# Substitutions in a minibinder against ribonuclease H

A phenylalanine on the target's last helix marked one end of the site, which ran back along that helix and across a neighboring loop and strands. The target was ribonuclease H from an unclassified Demerecviridae phage, possibly one domain of it, and the binder was a 67-residue design with two helices and a short tail.

Target sequence: MAKYLIATDGGARGNGDGTGASAWAFVVYDEGEFRKGSKSEGYPKHHRYTNNAMESLAILEALRWADRRPPHTDVTIFTDSNYMVQTINQWMWGWARSGWTKKSKGEIQNLETIKQIHAIIAKGERVILVKHVKGHQVGNSFEATSNREADALCNVKMDEIEFETEVLK

Starting binder: MLSEEEQAQIDREQNVPALDLIGVLFKELMKSFKAGKPENPEYNKLLKAGIKYLKALIKATDREKID

Backbone model:
């Protein structure tokens, strides 16, 4: 039975508030920690393309990839986003029970993406673990190096977008 | 002989410097364009070819296509 390790990252330039280029990335590794492939996408500035939106989209896209694997193909997803770890491991289950509403004032941010994440995990077809990793570590552990690879993909995609919007128009 | 773990670690560590270099090259190409060559169509063709090359380098870091 196959098992995969997936590093994810997302980010937005400027203040992470949709005023700069943004990107998400995920990198897939096998159980031996060998790289199997990656996917990433960058976007020009948009008010909805925040740091948290890109972090959530990175995980959704990784989960979509996992969902296309044979049943019982287990995955561990790594993210440096405390927001996503809290959302997936705690908050979204309460929101789902309450019809996707908060008791507090305001809207659930990134709701459409979070609903799709919930739908994949709630199928119960495989073990899905979402683990926090500290971002920007300098060590040589799998968690540190895989996070740096996802981060580097995001940066390259945002650089590509900036070049295309500044130079090629 | 390198263990499988050591080989996997080396493989991962090589990708990050390659991606970082591609980012530096994108930024240097943008500096060159801004330095006064936007009116030269032949220079713009070279910049576009450089971008295509850098995009190909990104894809070369993949050992397996994923859907």

Each mutant was made from the template, meaning the best design up to that point, and every substituted residue belonged to the binder. However plausible, the structures and binding effects were all computed, not measured.

Mutant 1. Asn15 to Asp and Arg63 to Asp replaced residues that grazed the target, the first at Arg35 and Glu149, the second at Phe34, Arg35 and Lys36. What the pair produced was weaker predicted binding. The mutant could not be placed reliably, so contacts gave no explanation, though added negative charge may have suited this largely acidic site poorly.

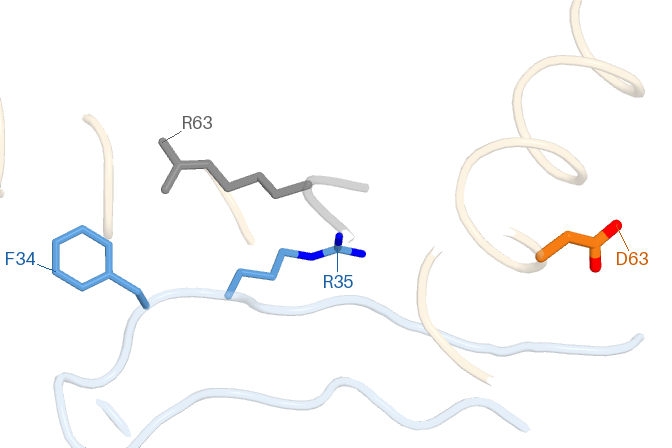
Arg63 to Asp, with the old side chain gray, the new one orange, and target Phe34 and Arg35 blue. These views use one predicted model apiece and draw its polar contacts as dashes; the text goes by what most predictions agree on, which may be fewer bonds.

Mutant 2. Tyr43 to Arg and Lys55 to Met altered the second helix. Tyr43 had no lasting contact, while Lys55 formed salt bridges with target Glu160 and Glu164. With these substitutions, modelled binding came out stronger, and both were kept. Neither new residue engaged the target, but binder Glu4, Ile66 and Asp67 gained contacts with target Phe34, Val28 and Trp65, respectively, suggesting an indirect benefit.

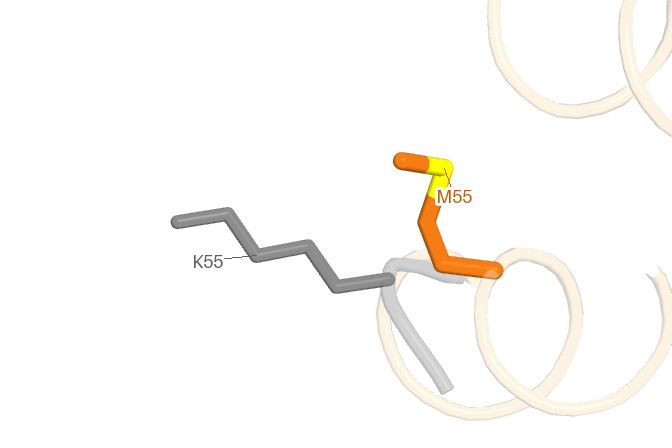
Lys55 to Met, with no target residue near enough to draw.

Mutant 3. Glu4 to Lys reversed the charge of a first-helix residue that lay against target Phe34. This mutant was predicted to bind more avidly than the template, and replaced it. Lys4 only brushed that ring, so the gain may have come from a better charge match with nearby target Asp30 and Glu33.

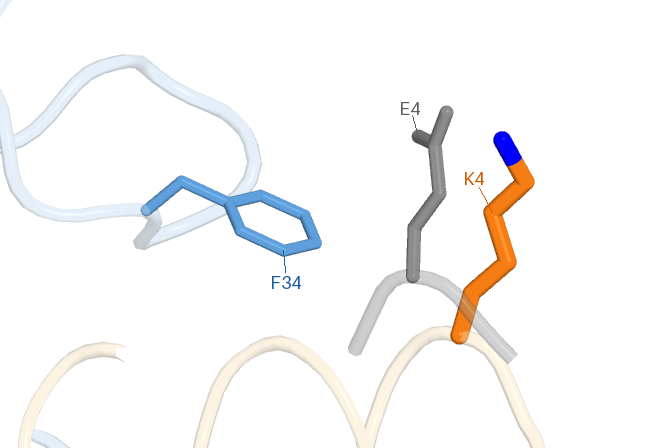
Glu4 to Lys beside target Phe34.

Mutant 4. Ala8 to Gly removed a methyl group resting on target Glu33 and Phe34. Here predicted binding held about level, and the template kept alanine. Gly8 scarcely reached either residue, but binder Lys4 gained a salt bridge to target Asp30 and binder Arg12 packed more extensively, perhaps offsetting the loss.

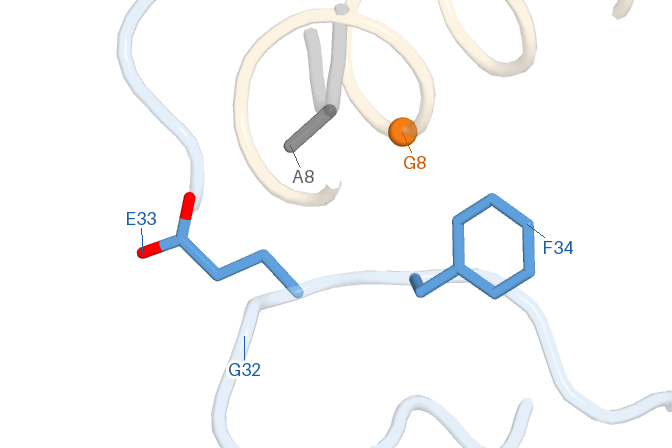
Ala8 to Gly with target Gly32, Glu33 and Phe34.

Mutant 5. Arg12 to Ser was paired with Asp67 to Met. Arg12, in the first helix, lay against target Tyr29 and Phe142 and made polar contacts with Glu33, Asn140 and Thr145. Asp67, ending the tail, hydrogen-bonded to target Trp65 and formed salt bridges with Arg68 and Arg69. For this mutant, computed affinity declined sharply. No dependable binding geometry emerged, plausibly because two charged anchors went at once.

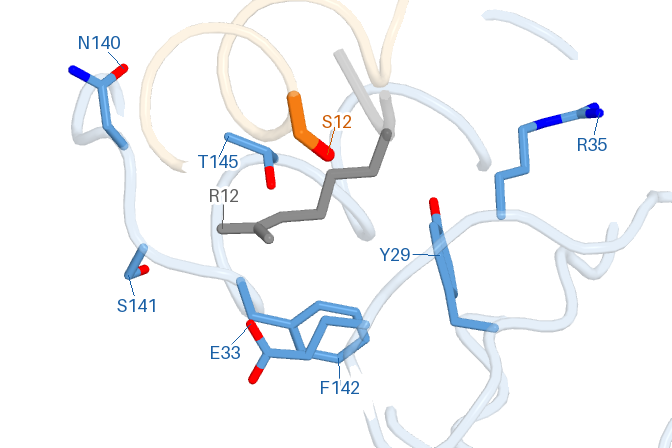
Arg12 to Ser with target Tyr29, Glu33, Asn140, Phe142 and Thr145.

Mutant 6. Ile22 to Val shortened a first-helix residue touching target Val156, and Asp62 to Ser altered a tail residue that paired with target Arg35 and rested on Gly37. The prediction was a far looser binder than the template. Neither replacement held a contact, and either the lost packing or the lost salt bridge could have been responsible.

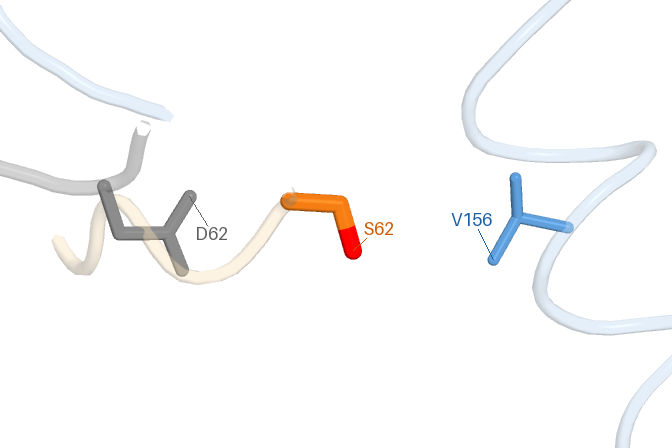
Asp62 to Ser, with target Val156 in view.

Mutant 7. Leu29 to Asp changed a first-helix residue lying on target Phe163. What it produced was much weaker modelled binding. Asp29 still met the ring, but binder Phe33 no longer did. A carboxylate is costly to strip of water, and probably disrupted this hydrophobic cluster.

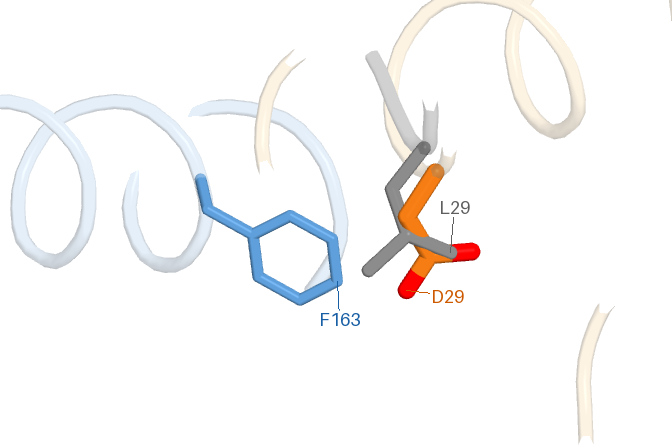
Leu29 to Asp beside target Phe163.

Mutant 8. Gln9 to Ser shortened a first-helix residue touching target Asn140, and Pro38 to Lys changed one between the helices that had no regular partner. With the pair, predicted binding came out stronger, and both entered the template. Neither new residue held a contact. Binder Asp11 settled on target Arg35, while binder Arg12 gained packing on target Thr145 and Ser146 but lost its salt bridge. The effect seemed indirect.

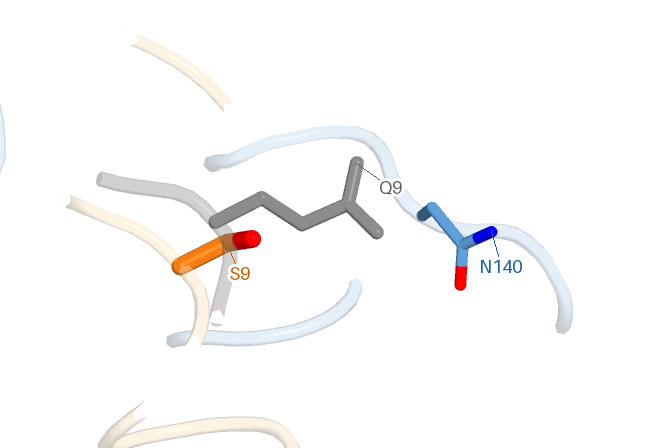
Gln9 to Ser with target Asn140.

Mutant 9. Arg63 to Phe replaced a tail residue hydrogen-bonded to the backbone of target Arg35 and Lys36. The mutant was expected to bind far less avidly than the template. The binder shifted, leaving Phe63 just grazing target Ser38. Arginine had probably helped align the tail along the target strand, consistent with mutant 1.

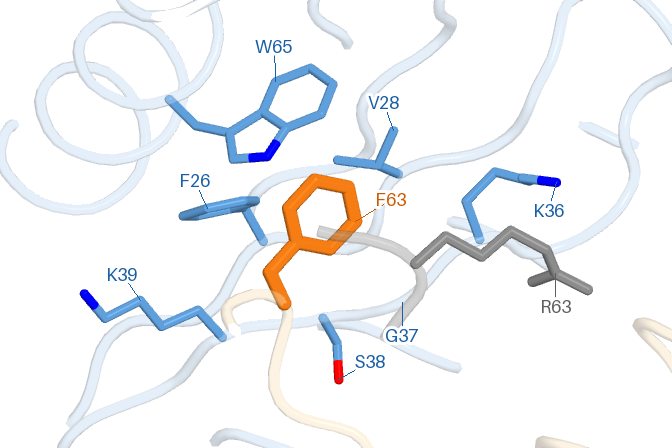
Arg63 to Phe with target Lys36, Gly37, Ser38 and Trp65.

Mutant 10. Asp11 to Arg and Phe26 to Gln both fell in the first helix. Asp11 had touched target Arg35, and binder Phe26 had covered target Asp159, Glu160 and Phe163. In this case predicted binding worsened. The binder moved, with Arg11 only skimming the surface around target Phe34 and Phe142, and Gln26 that around target Ala152. Charge repulsion, lost aromatic packing or both may have displaced it.

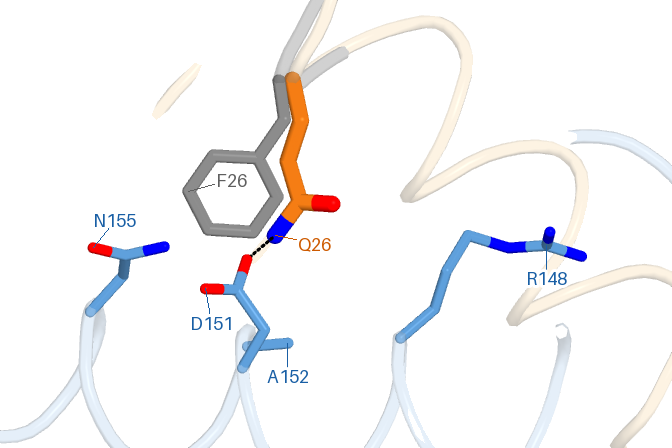
Binder Phe26 to Gln with target Arg148, Asp151, Ala152 and Asn155.

Mutant 11. Ile66 to Arg changed a tail residue nestled among target Phe26, Val28, Trp65 and the strand from Gly37 to Lys39. For this mutant, modelled affinity declined. Arg66 left the pocket for a salt bridge with target Asp30, which apparently did not repay the lost hydrophobic burial.

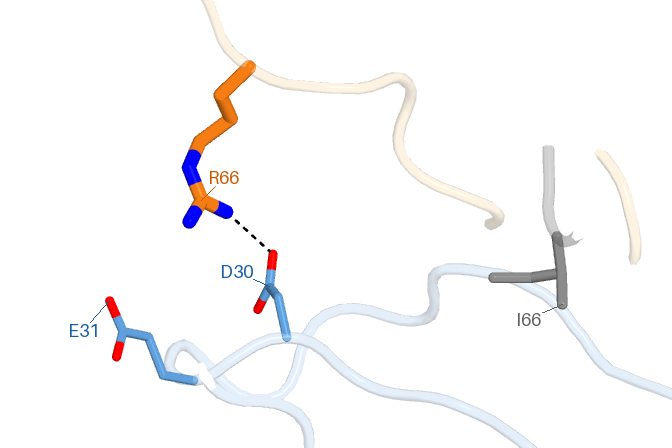
Ile66 to Arg with target Asp30 and Glu31.

Mutant 12. Ser9 to Gln and Leu47 to Ile changed one residue in each helix, neither in sustained contact with the target. The computed outcome was a much looser binder. It had no reliable placement, leaving the cause unclear. Earlier templates had tolerated Gln9, so the beta-branched isoleucine may have disturbed the second helix, though it was not tested alone.

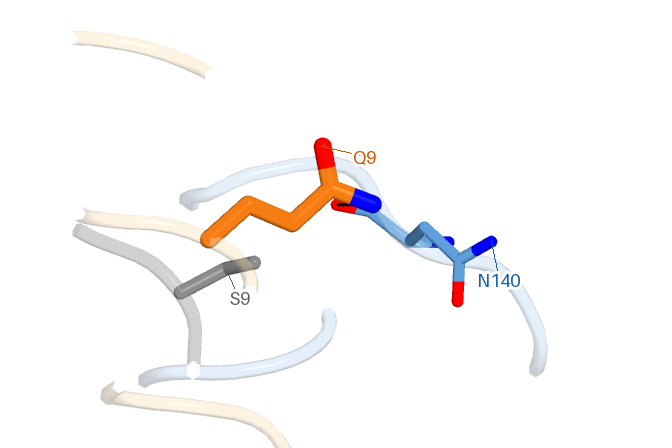
Ser9 to Gln with target Asn140.

Mutant 13. Glu5 to Lys and Phe33 to Leu lay at opposite ends of the first helix. Glu5 had no stable partner, while Phe33 rested on target Phe163 and Val167. What they produced was tighter predicted binding, and both were carried forward. Lys5 formed a salt bridge with target Glu33, and Leu33 kept the old packing while adding target Glu166. Either could have supplied the gain.

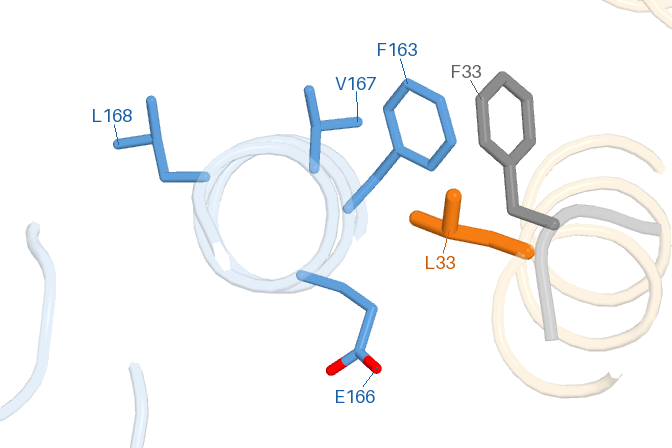
Phe33 to Leu with target Phe163, Glu166, Val167 and Leu168.

Mutant 14. Asp11 to Arg was combined with Gly23 to Ile in the first helix. Asp11 had lain against target Arg35, and Gly23 had just reached target Asp159. With both, modelled binding came out far weaker. Arg11 turned to target Phe34, Ile23 met target Asn155 and Val156, and binder Leu19 lost its hold on Val156. Crowding there or repulsion from target Arg35 might have explained it.

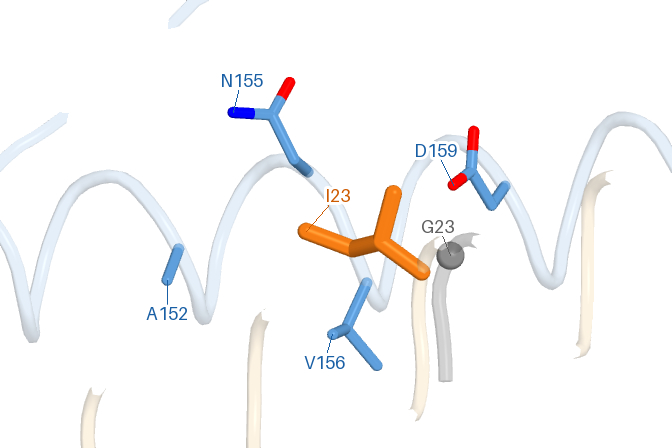
Gly23 to Ile with target Ala152, Asn155, Val156 and Asp159.

Mutant 15. Arg12 to Leu came with Phe26 to Ile. Arg12 had packed among target Tyr29, Phe142, Thr145, Ser146 and Glu149, bonding to Glu33 and Thr145, while binder Phe26 had covered target Asp159, Glu160 and Phe163. The mutant was predicted to bind less avidly than the template. Leu12 kept some packing but no polar bonds, and Ile26 missed target Glu160, so both seemed to be incomplete replacements.

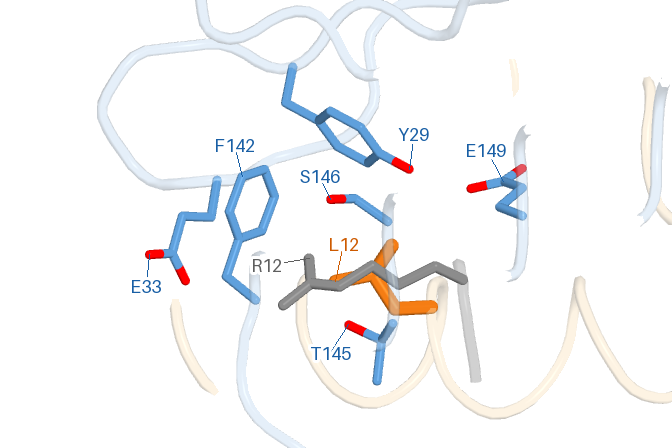
Arg12 to Leu with target Tyr29, Glu33, Phe142 and Thr145.

Mutant 16. Phe26 to Met replaced the same binder ring, and Thr61 to Gln changed a second-helix residue hydrogen-bonded to target Arg35. Here computed binding worsened greatly. Met26 touched target Asp159 and Glu160 but not Phe163, and Gln61 hardly reached Arg35. Either the missing ring contact or the missing hydrogen bond could have mattered.

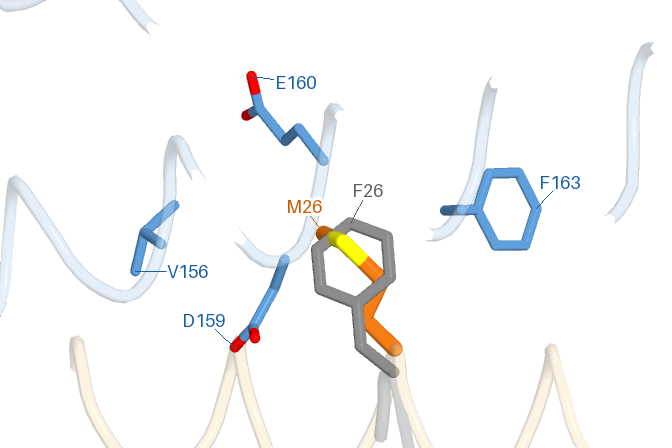
Binder Phe26 to Met with target Val156, Asp159, Glu160 and Phe163.

Mutant 17. Arg12 to Met altered the residue lodged by target Tyr29, Glu33 and Phe142, and Ile66 to Glu the one in the pocket by target Val28 and Trp65. For this mutant, predicted affinity fell steeply. No trustworthy arrangement was found. Lost polar bonds and a charge facing a hydrophobic pocket were both plausible causes.

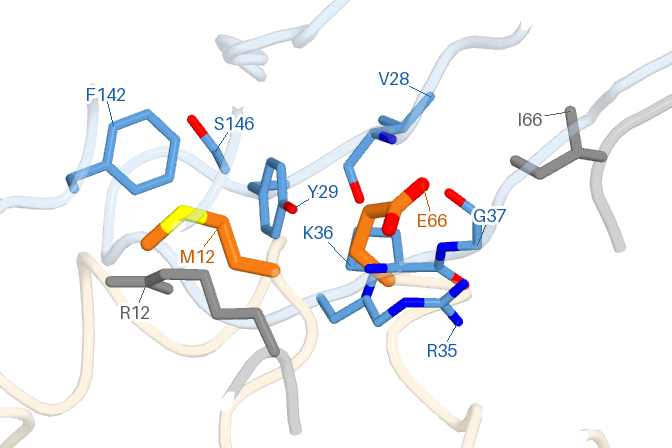
Arg12 to Met and Ile66 to Glu with target Val28, Tyr29, Gly37 and Phe142.

Mutant 18. Glu64 to Ile changed a tail residue that lay against target Lys36 and shared a backbone hydrogen bond with it. The model indicated a far looser binder than the template. Ile64 retained both interactions, so local contacts did not explain the drop. Glutamate may have offered useful attraction to the lysine, and some first-helix contacts also changed.

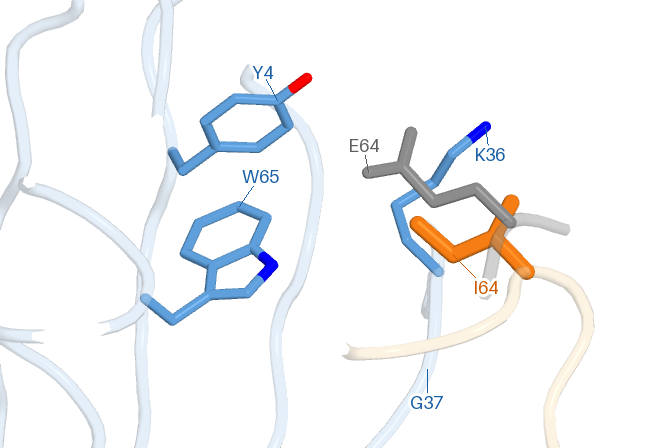
Glu64 to Ile with target Tyr4, Lys36, Gly37 and Trp65.

Mutant 19. Arg12 to His replaced the arginine bonded to target Glu33 and Thr145, and Asp20 to Phe changed a first-helix residue grazing target Ala152. What these produced was much weaker predicted binding. His12 still touched target Tyr29 and Phe142 and bonded to Thr145 but lost Glu33, while Phe20 found no partner. A shorter, mostly neutral histidine and an exposed phenyl ring could each have been costly.

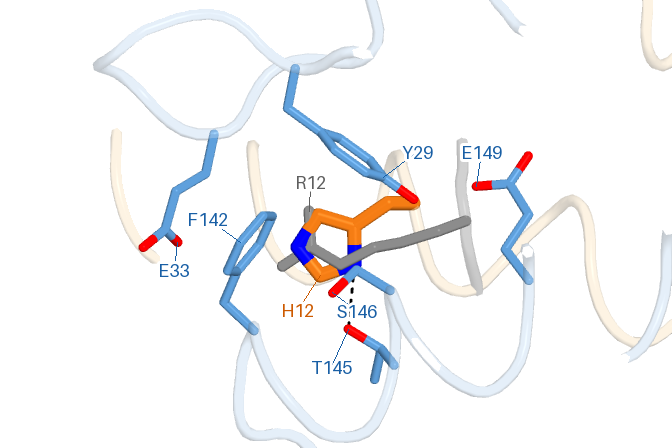
Arg12 to His with target Tyr29, Glu33, Phe142 and Thr145.

The best design was mutant 13, which had a confidently modelled interface and was predicted to bind far better than the start. It carried Glu4 to Lys, Glu5 to Lys, Gln9 to Ser, Phe33 to Leu, Pro38 to Lys, Tyr43 to Arg and Lys55 to Met.

Final binder: MLSKKEQASIDREQNVPALDLIGVLFKELMKSLKAGKKENPERNKLLKAGIKYLMALIKATDREKID

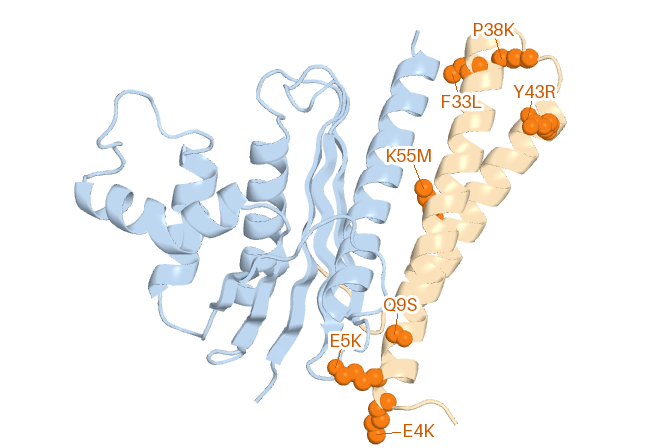
The final complex, with the target pale blue, the binder pale orange and side chains that differ from the start as orange spheres.

The predictions favored a binder that held this target with its first helix and its tail. On the helix, they favored lysines at positions 4 and 5, near target Asp30 and Glu33, and an arginine at 12 that could both pack against target Tyr29 and Phe142 and bond to Glu33 and Thr145. A hydrophobic face of binder Leu19, Ile22, Phe26, Leu29 and Leu33 then followed the target helix from Ala152 past Phe163. From the end of the second helix, binder Thr61, Asp62, Arg63 and Glu64 supplied polar contacts to target Arg35 and Lys36. Binder Ile66 filled the hydrophobic pocket by target Trp65, and binder Asp67 faced target Arg68 and Arg69.

The clearest things to avoid, judging from predictions for single substitutions, were aspartate at binder position 29, arginine at 66, and hydrophobic replacements at 63 or 64. The predictions also favored keeping binder Asp11, Arg12, Gly23 and Phe26, although these were only ever changed alongside another residue.